User: The target is diphthine--ammonia ligase, or possibly one domain of it.

Target sequence: MIAAMWSGGKDSCLAVQRFVKSGGKVDRLICMLNENNTSRAHGLSMEALSRQSEAVGIEAVFGSSTWERYGDVLRRIIEELGIRRVIFGDIFLEEHRSWIESFCSKIDVRPVFPLWGDDTLSLAEEFVAEGFEAYIIAVRKDVDVPILSKKFDEELIETLVNAGIDPCGENGEFHTFVVDGPLFKRKVEFRFGRVWENEKYLGLEVTF

Starting binder: GPDSYAVVKGRRIALNVFFEDDEGRWRVVRIDYVLPEDSTLTLDETVERLLDIAEELFDAGDYEDDPF

Folding the sequences together gives this model.
């Protein structure tokens, strides 16, 4: 049983794409949510993630927890479903990788990092060149360029680079929602909803 | 809300909800549900209702020991 951590954004999606192109198969998407059943960084609902799961044709499991109990719920999912390998979309944040490796070692699970250490401009260009369609749905408040709701395309990548922003947003500068591409059997039809805001982010709801 | 996980296969939802009892022991309520074909609820709305039912079952003593 091979699973992928699924945020609904471009990085987890590209990680799955690379793994599949190398001859791998992903049996399950793991979507980790806060105690209000929304994704912590992307603000995505279970409905939004479920529609991606259906469109990609890979069954999902949803874990909901406080931040403090995140590891406990994730471990229960992994053990109950007999998951032995998990794909992570992480690129360069060492503390994230260290936590993942320690966590997986404790439960005898192999983490896989298909994007790790690659140039983020090259990854962003690969995502667009592969034919994925995605939109910016959350932006960190210190980002001075108006990218919310914009399509993640070559023009957007150029805007990010010119503004000195990591083109994959790996430092948390922005988050995306993917609706189409080579993994998708059909496009996810959606609309932007209400603007939401928290201490760190300004974002848009995704509705159907 | 409580810690939980939901396995979704088509219209089937297998929800597992974790509660800590008064003695600090973890308990689990398991609900196996089939979403009606004519449902107008989102997955979020459905799971929210199932979470309410799980809490009622927990309060009634209708739960299992958490094996973890």

Expert: The structures here are computed, and each effect reflects how a model rates the predicted interface, not a measurement.

User: What happens if the binder takes aspartate 3 to isoleucine, valine 8 to asparagine and leucine 43 to tyrosine together?

Expert: Asp3 forms a salt bridge with target Arg69, Val8 pairs its backbone with target Ala60, and both Val8 and Leu43 rest on target Phe62. Computed binding goes down sharply, and the binder cannot be placed reliably. Losing a charge pair while disturbing nonpolar packing may be responsible, but the mutations cannot be judged separately.

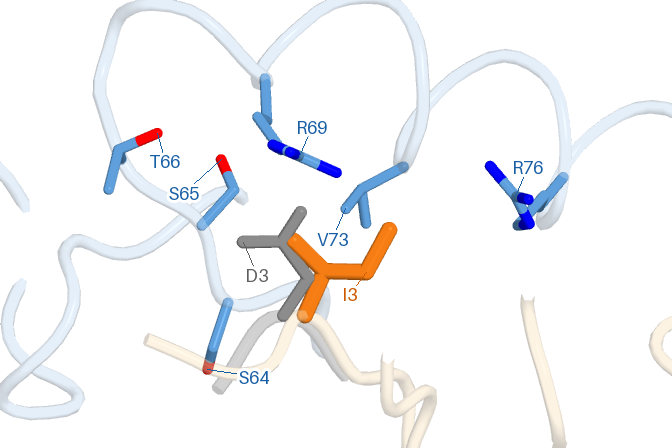
Aspartate 3 to isoleucine near target Arg69 and Val73, with the old side chain gray, the new one orange and target residues blue. Throughout, dashed lines are the polar contacts of just the one model drawn; the text follows the consensus of the predictions, so the two can differ.

User: What about aspartate 44 to glutamate?

Expert: This helix residue lies against target Ser45 and Met46 and hydrogen-bonds to the backbone of Met46 and Glu47. The predicted effect is negative. Glu44 keeps only the Met46 contact, probably because its longer side chain carries the carboxylate past those backbone groups.

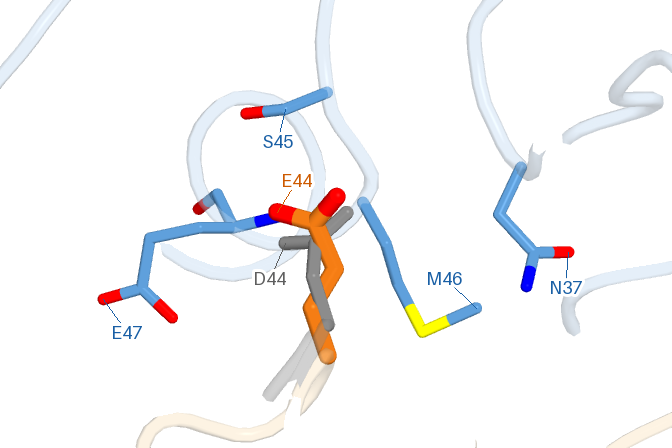
Aspartate 44 to glutamate beside target Ser45, Met46 and Glu47.

User: And proline 2 to glycine, arginine 30 to proline and leucine 43 to aspartate?

Expert: Pro2 grazes target Ser64, Arg30 forms a salt bridge with target Glu80, and Leu43 nestles against target Met46 and Phe62. Predicted affinity falls steeply. Gly2 and Pro30 make no lasting contact, and Asp43 trades the packing for a hydrogen bond to target Ser50. Either proline within a strand or charge beside a nonpolar patch could be costly.

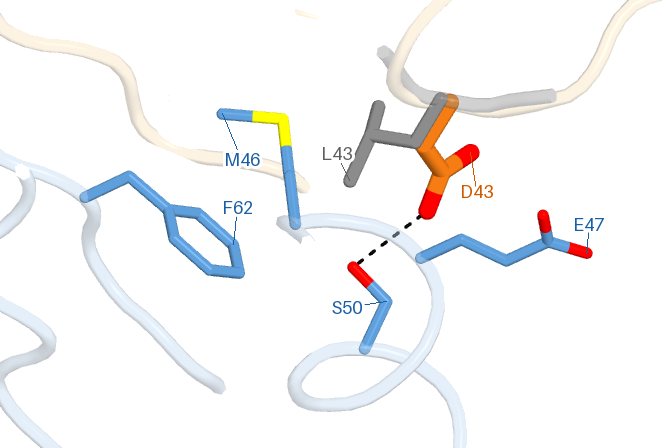
Leucine 43 to aspartate among target Met46, Ser50 and Phe62.

User: How do tyrosine 5 to phenylalanine, alanine 6 to proline and phenylalanine 18 to arginine fare together?

Expert: Tyr5 sits on target Ile77 and Glu80, Ala6 pairs its backbone with target Phe62, and Phe18 leans on target Arg76. The predicted effect is strongly negative, with no dependable placement. Proline lacks the amide hydrogen used in strand pairing, and Arg18 could repel Arg76, though neither explanation is isolated here.

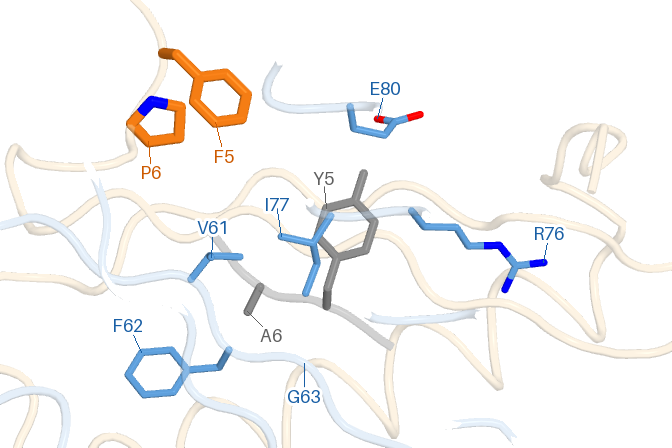
Tyrosine 5 to phenylalanine and alanine 6 to proline, overlaid on the earlier pose near target Phe62, Ile77 and Glu80.

User: What does phenylalanine 18 to aspartate do?

Expert: It replaces the ring lying against target Arg76. Computed binding goes down a long way, even though Asp18 forms a salt bridge with that arginine. Binder Phe68 also loses touch with target Arg75. A charge pair apparently cannot replace the ring's broad packing surface.

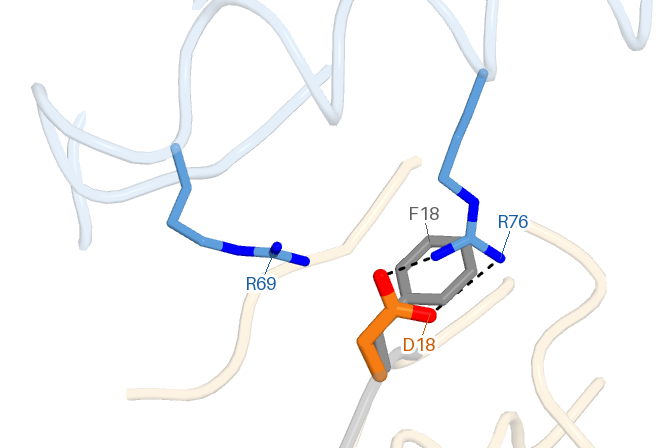
Phenylalanine 18 to aspartate with target Arg69 and Arg76.

User: And alanine 6 to tyrosine?

Expert: Ala6 meets target Phe62 through its backbone. Predicted affinity falls markedly. Tyr6 keeps that pairing and packs against target Met46 and Phe62, but binder Val8 loses its bond to target Ala60, and binder Thr42 and Leu43 let go of target Glu47. The ring seems to crowd its neighbours out of position.

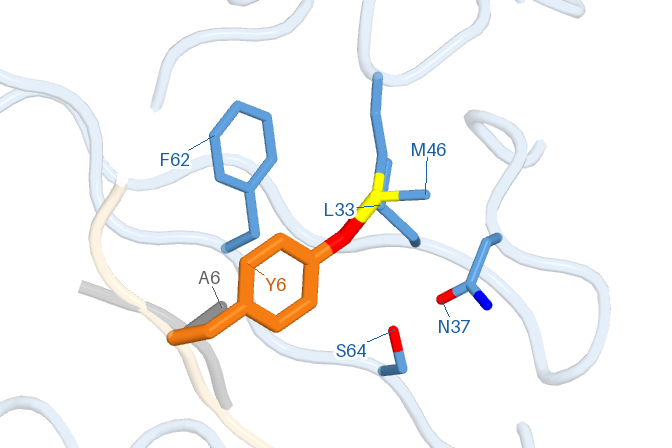
Alanine 6 to tyrosine near target Met46 and Phe62.

User: What about phenylalanine 68 to tyrosine?

Expert: This terminal ring covers target Arg75, Arg76, Glu79 and Glu80. Computed binding holds about steady. Tyr68 keeps all but the Glu80 contact, suggesting that either ring serves. The starting binder remains the working design.

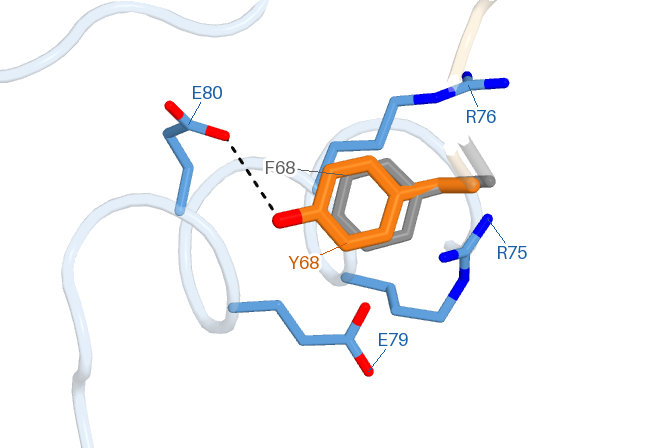
Phenylalanine 68 to tyrosine against target Arg75, Arg76, Glu79 and Glu80.

User: How does tyrosine 5 to asparagine turn out?

Expert: Tyr5 reaches from the binder's first strand to target Ile77 and Glu80. The predicted effect is severely negative, and the model finds no convincing arrangement. A small polar side chain probably leaves Ile77 uncovered, and asparagine also favors strands less.

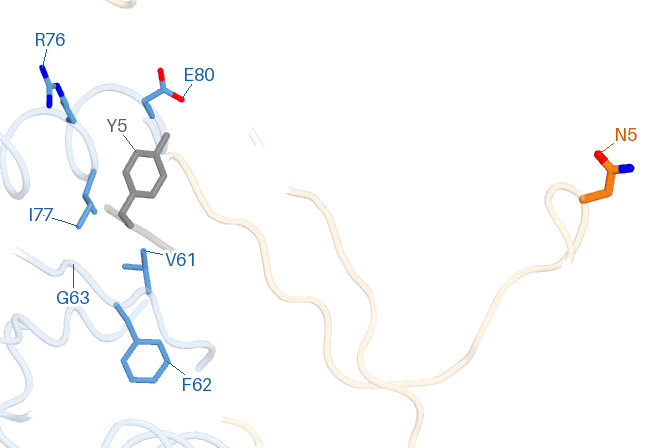
Tyrosine 5 to asparagine, overlaid on the earlier pose near target Ile77 and Glu80.

User: And leucine 51 to isoleucine?

Expert: Leu51 only brushes target Asn37. Predicted affinity is essentially unchanged. Ile51 is just as peripheral, which may explain the tolerance, and the mutation is not kept.

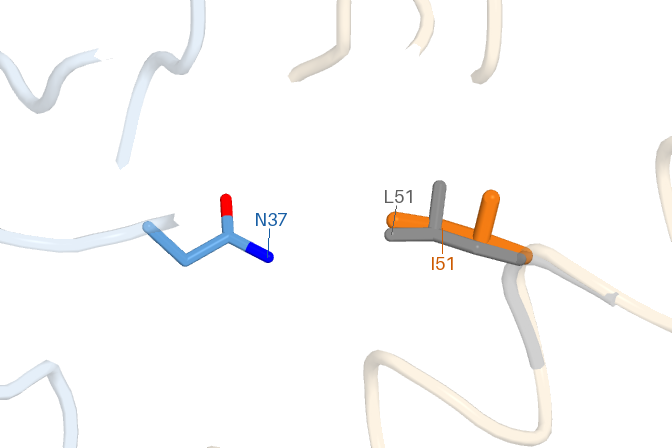
Leucine 51 to isoleucine near target Asn37.

User: What comes of leucine 57 to arginine?

Expert: Leu57, in the binder's helix, has no consistent contact with the target. Computed binding goes up, and this variant becomes the working design. Arg57 makes no lasting contact either, so the interface contacts do not explain the gain.

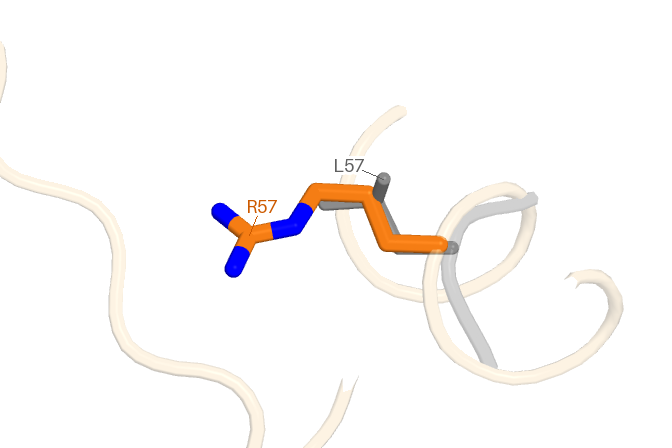
Leucine 57 to arginine, with no target residue close enough to show.

User: On that background, what about valine 47 to threonine?

Expert: Binder Val47 presses on target Met46. Predicted affinity falls dramatically, leaving the binder's position uncertain. Threonine has nearly the same shape but swaps a methyl for a hydroxyl, so this spot probably needs a nonpolar surface.

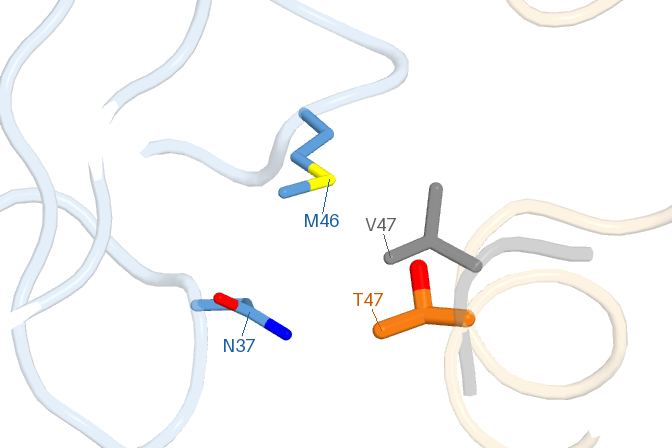
Valine 47 to threonine, overlaid on the earlier pose beside target Asn37 and Met46.

User: And leucine 43 to histidine?

Expert: Leu43 packs against target Met46 and Phe62, and its backbone bonds to target Glu47. The predicted effect is large and negative. His43 adds a hydrogen bond to Glu47 but leaves Phe62, while binder Gly1 loses its bond to target Glu35. As with aspartate here, a polar contact seems a poor exchange for hydrophobic packing.

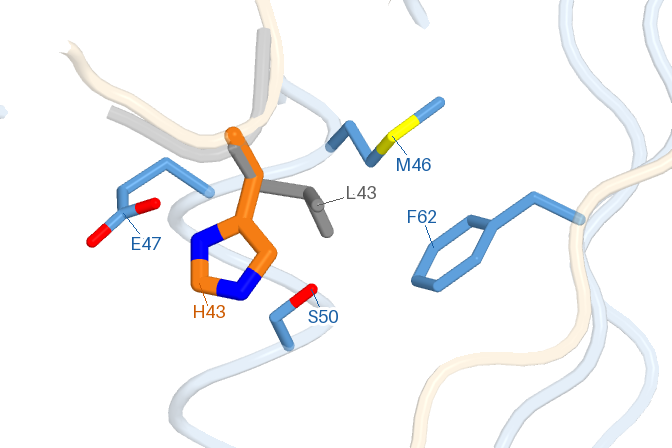
Leucine 43 to histidine among target Met46, Glu47 and Phe62.

User: How about aspartate 44 to asparagine?

Expert: Asp44 bonds to the backbone of target Met46 and Glu47, despite sitting near Glu47's like charge. Computed binding goes down. Asn44 bonds to target Asn37 instead, and binder Gly1 and Thr42 lose their contacts. The backbone bonds appear to be worth more than relief from repulsion.

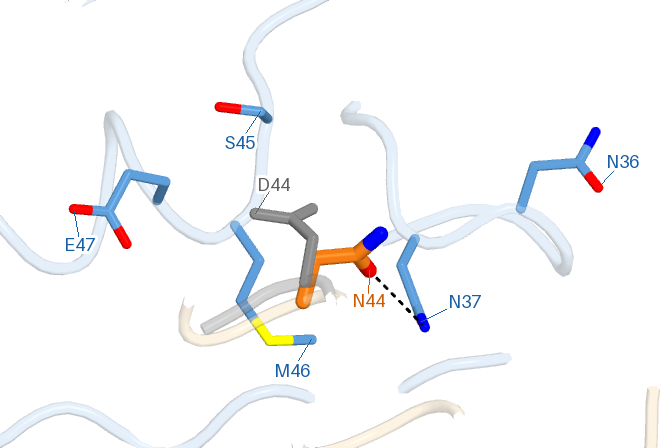
Aspartate 44 to asparagine with target Asn37, Met46 and Glu47.

User: And aspartate 44 to threonine?

Expert: This replaces the same carboxylate at the target's Met46 and Glu47 backbone. Again, predicted affinity falls. Thr44 hardly reaches either residue, and binder Gly1 loses its bond. Every substitute tried forfeits the backbone bonds, suggesting that both aspartate's length and its charge matter.

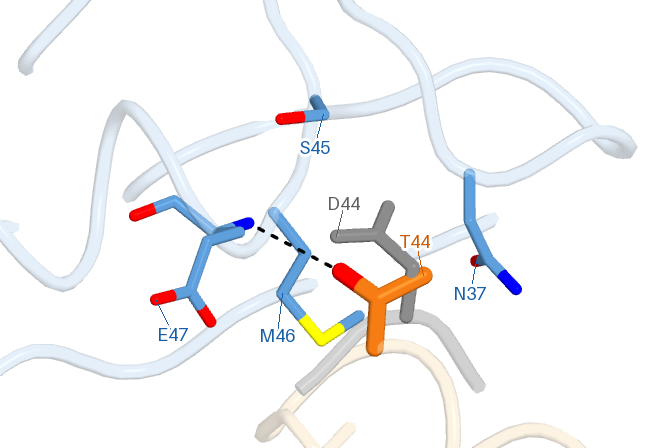
Aspartate 44 to threonine beside target Met46 and Glu47.

User: What happens with tyrosine 5 to phenylalanine, lysine 9 to serine and valine 34 to glutamate?

Expert: In the working design, Tyr5 touches target Val61, Ile77 and Glu80, Lys9 forms a salt bridge with target Glu59, and Val34 has no regular target contact. The predicted effect is positive, and all three mutations carry forward. Phe5 packs against target Arg76, Ile77 and Glu80, and binder Val7 now meets target Leu81. Ser9 only skims target Arg28 and Glu59, and Glu34 makes no lasting contact. Better nonpolar packing may contribute, but no single mutation can be credited. Still, Phe5 alone seems unlikely to explain its earlier combination's loss.

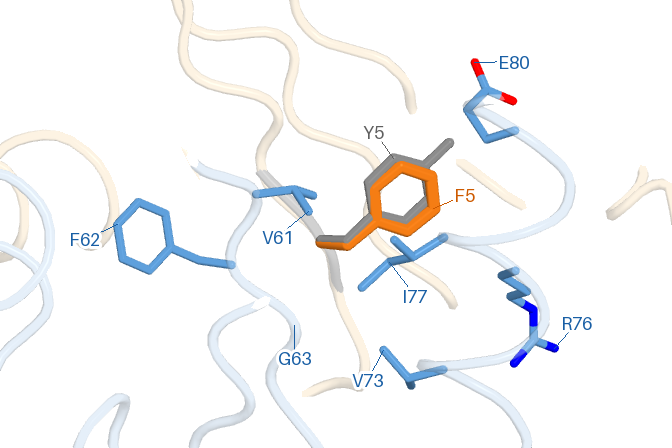
Tyrosine 5 to phenylalanine near target Arg76, Ile77 and Glu80.

User: And the binder's valine 28 to arginine?

Expert: Val28, in the third strand, does not consistently touch the target. Predicted affinity rises, so the mutation joins the working design. The new arginine has no steady contact either, though binder Phe68 gains one with target Glu80 and binder Asp3 loses one with target Ser65. Any benefit is probably indirect.

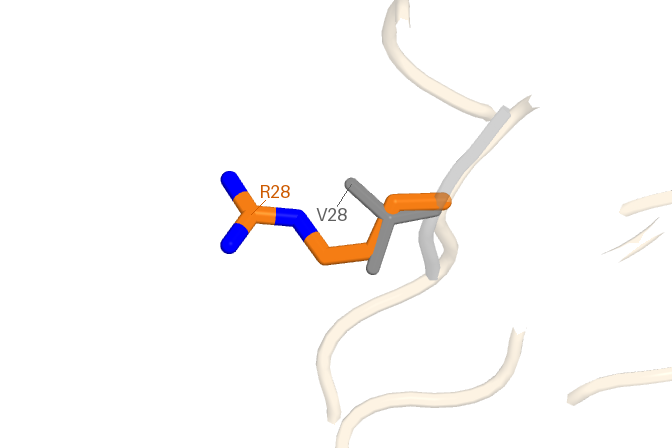
Valine 28 to arginine, with no target residue near enough to draw.

User: Which design is best overall, and what does this target want?

Expert: The best carries tyrosine 5 to phenylalanine, lysine 9 to serine, valine 28 to arginine, valine 34 to glutamate and leucine 57 to arginine. Its computed binding is far above the start's, with a confidently modelled interface.

Its sequence: GPDSFAVVSGRRIALNVFFEDDEGRWRRVRIDYELPEDSTLTLDETVERLLDIAEERFDAGDYEDDPF

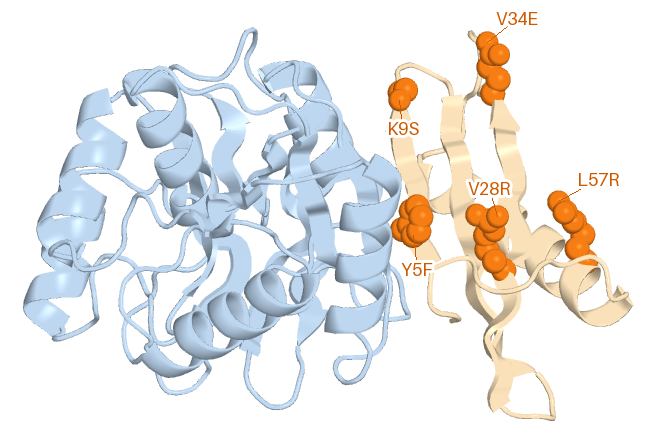
The final complex, with the target pale blue, the binder pale orange and side chains that differ from the start as orange spheres.

The predictions favor a binder strand whose Ser4, Ala6 and Val8 pair with the backbone of target Ser64, Phe62 and Ala60, with position 6 kept small. They favor nonpolar Leu43 and Val47 over target Met46, with Leu43 also reaching Phe62, and Asp44 bonding to the backbone of target Met46 and Glu47.

Along the target helix bearing Arg76, Ile77 and Glu80, they favor aromatic rings at binder positions 5 and 18, and accept phenylalanine or tyrosine at 68. Binder Asp3, Arg30 and Asp66 supply salt bridges there and at target Arg69, though none is tested alone. Arginine is favored at binder positions 28 and 57, without direct contact.

The predictions argue against bulk at position 6, against replacing Asp44 and, less certainly, against proline in the strands. Above all, they disfavor trading nonpolar packing for polar groups, even when a new hydrogen bond or salt bridge forms.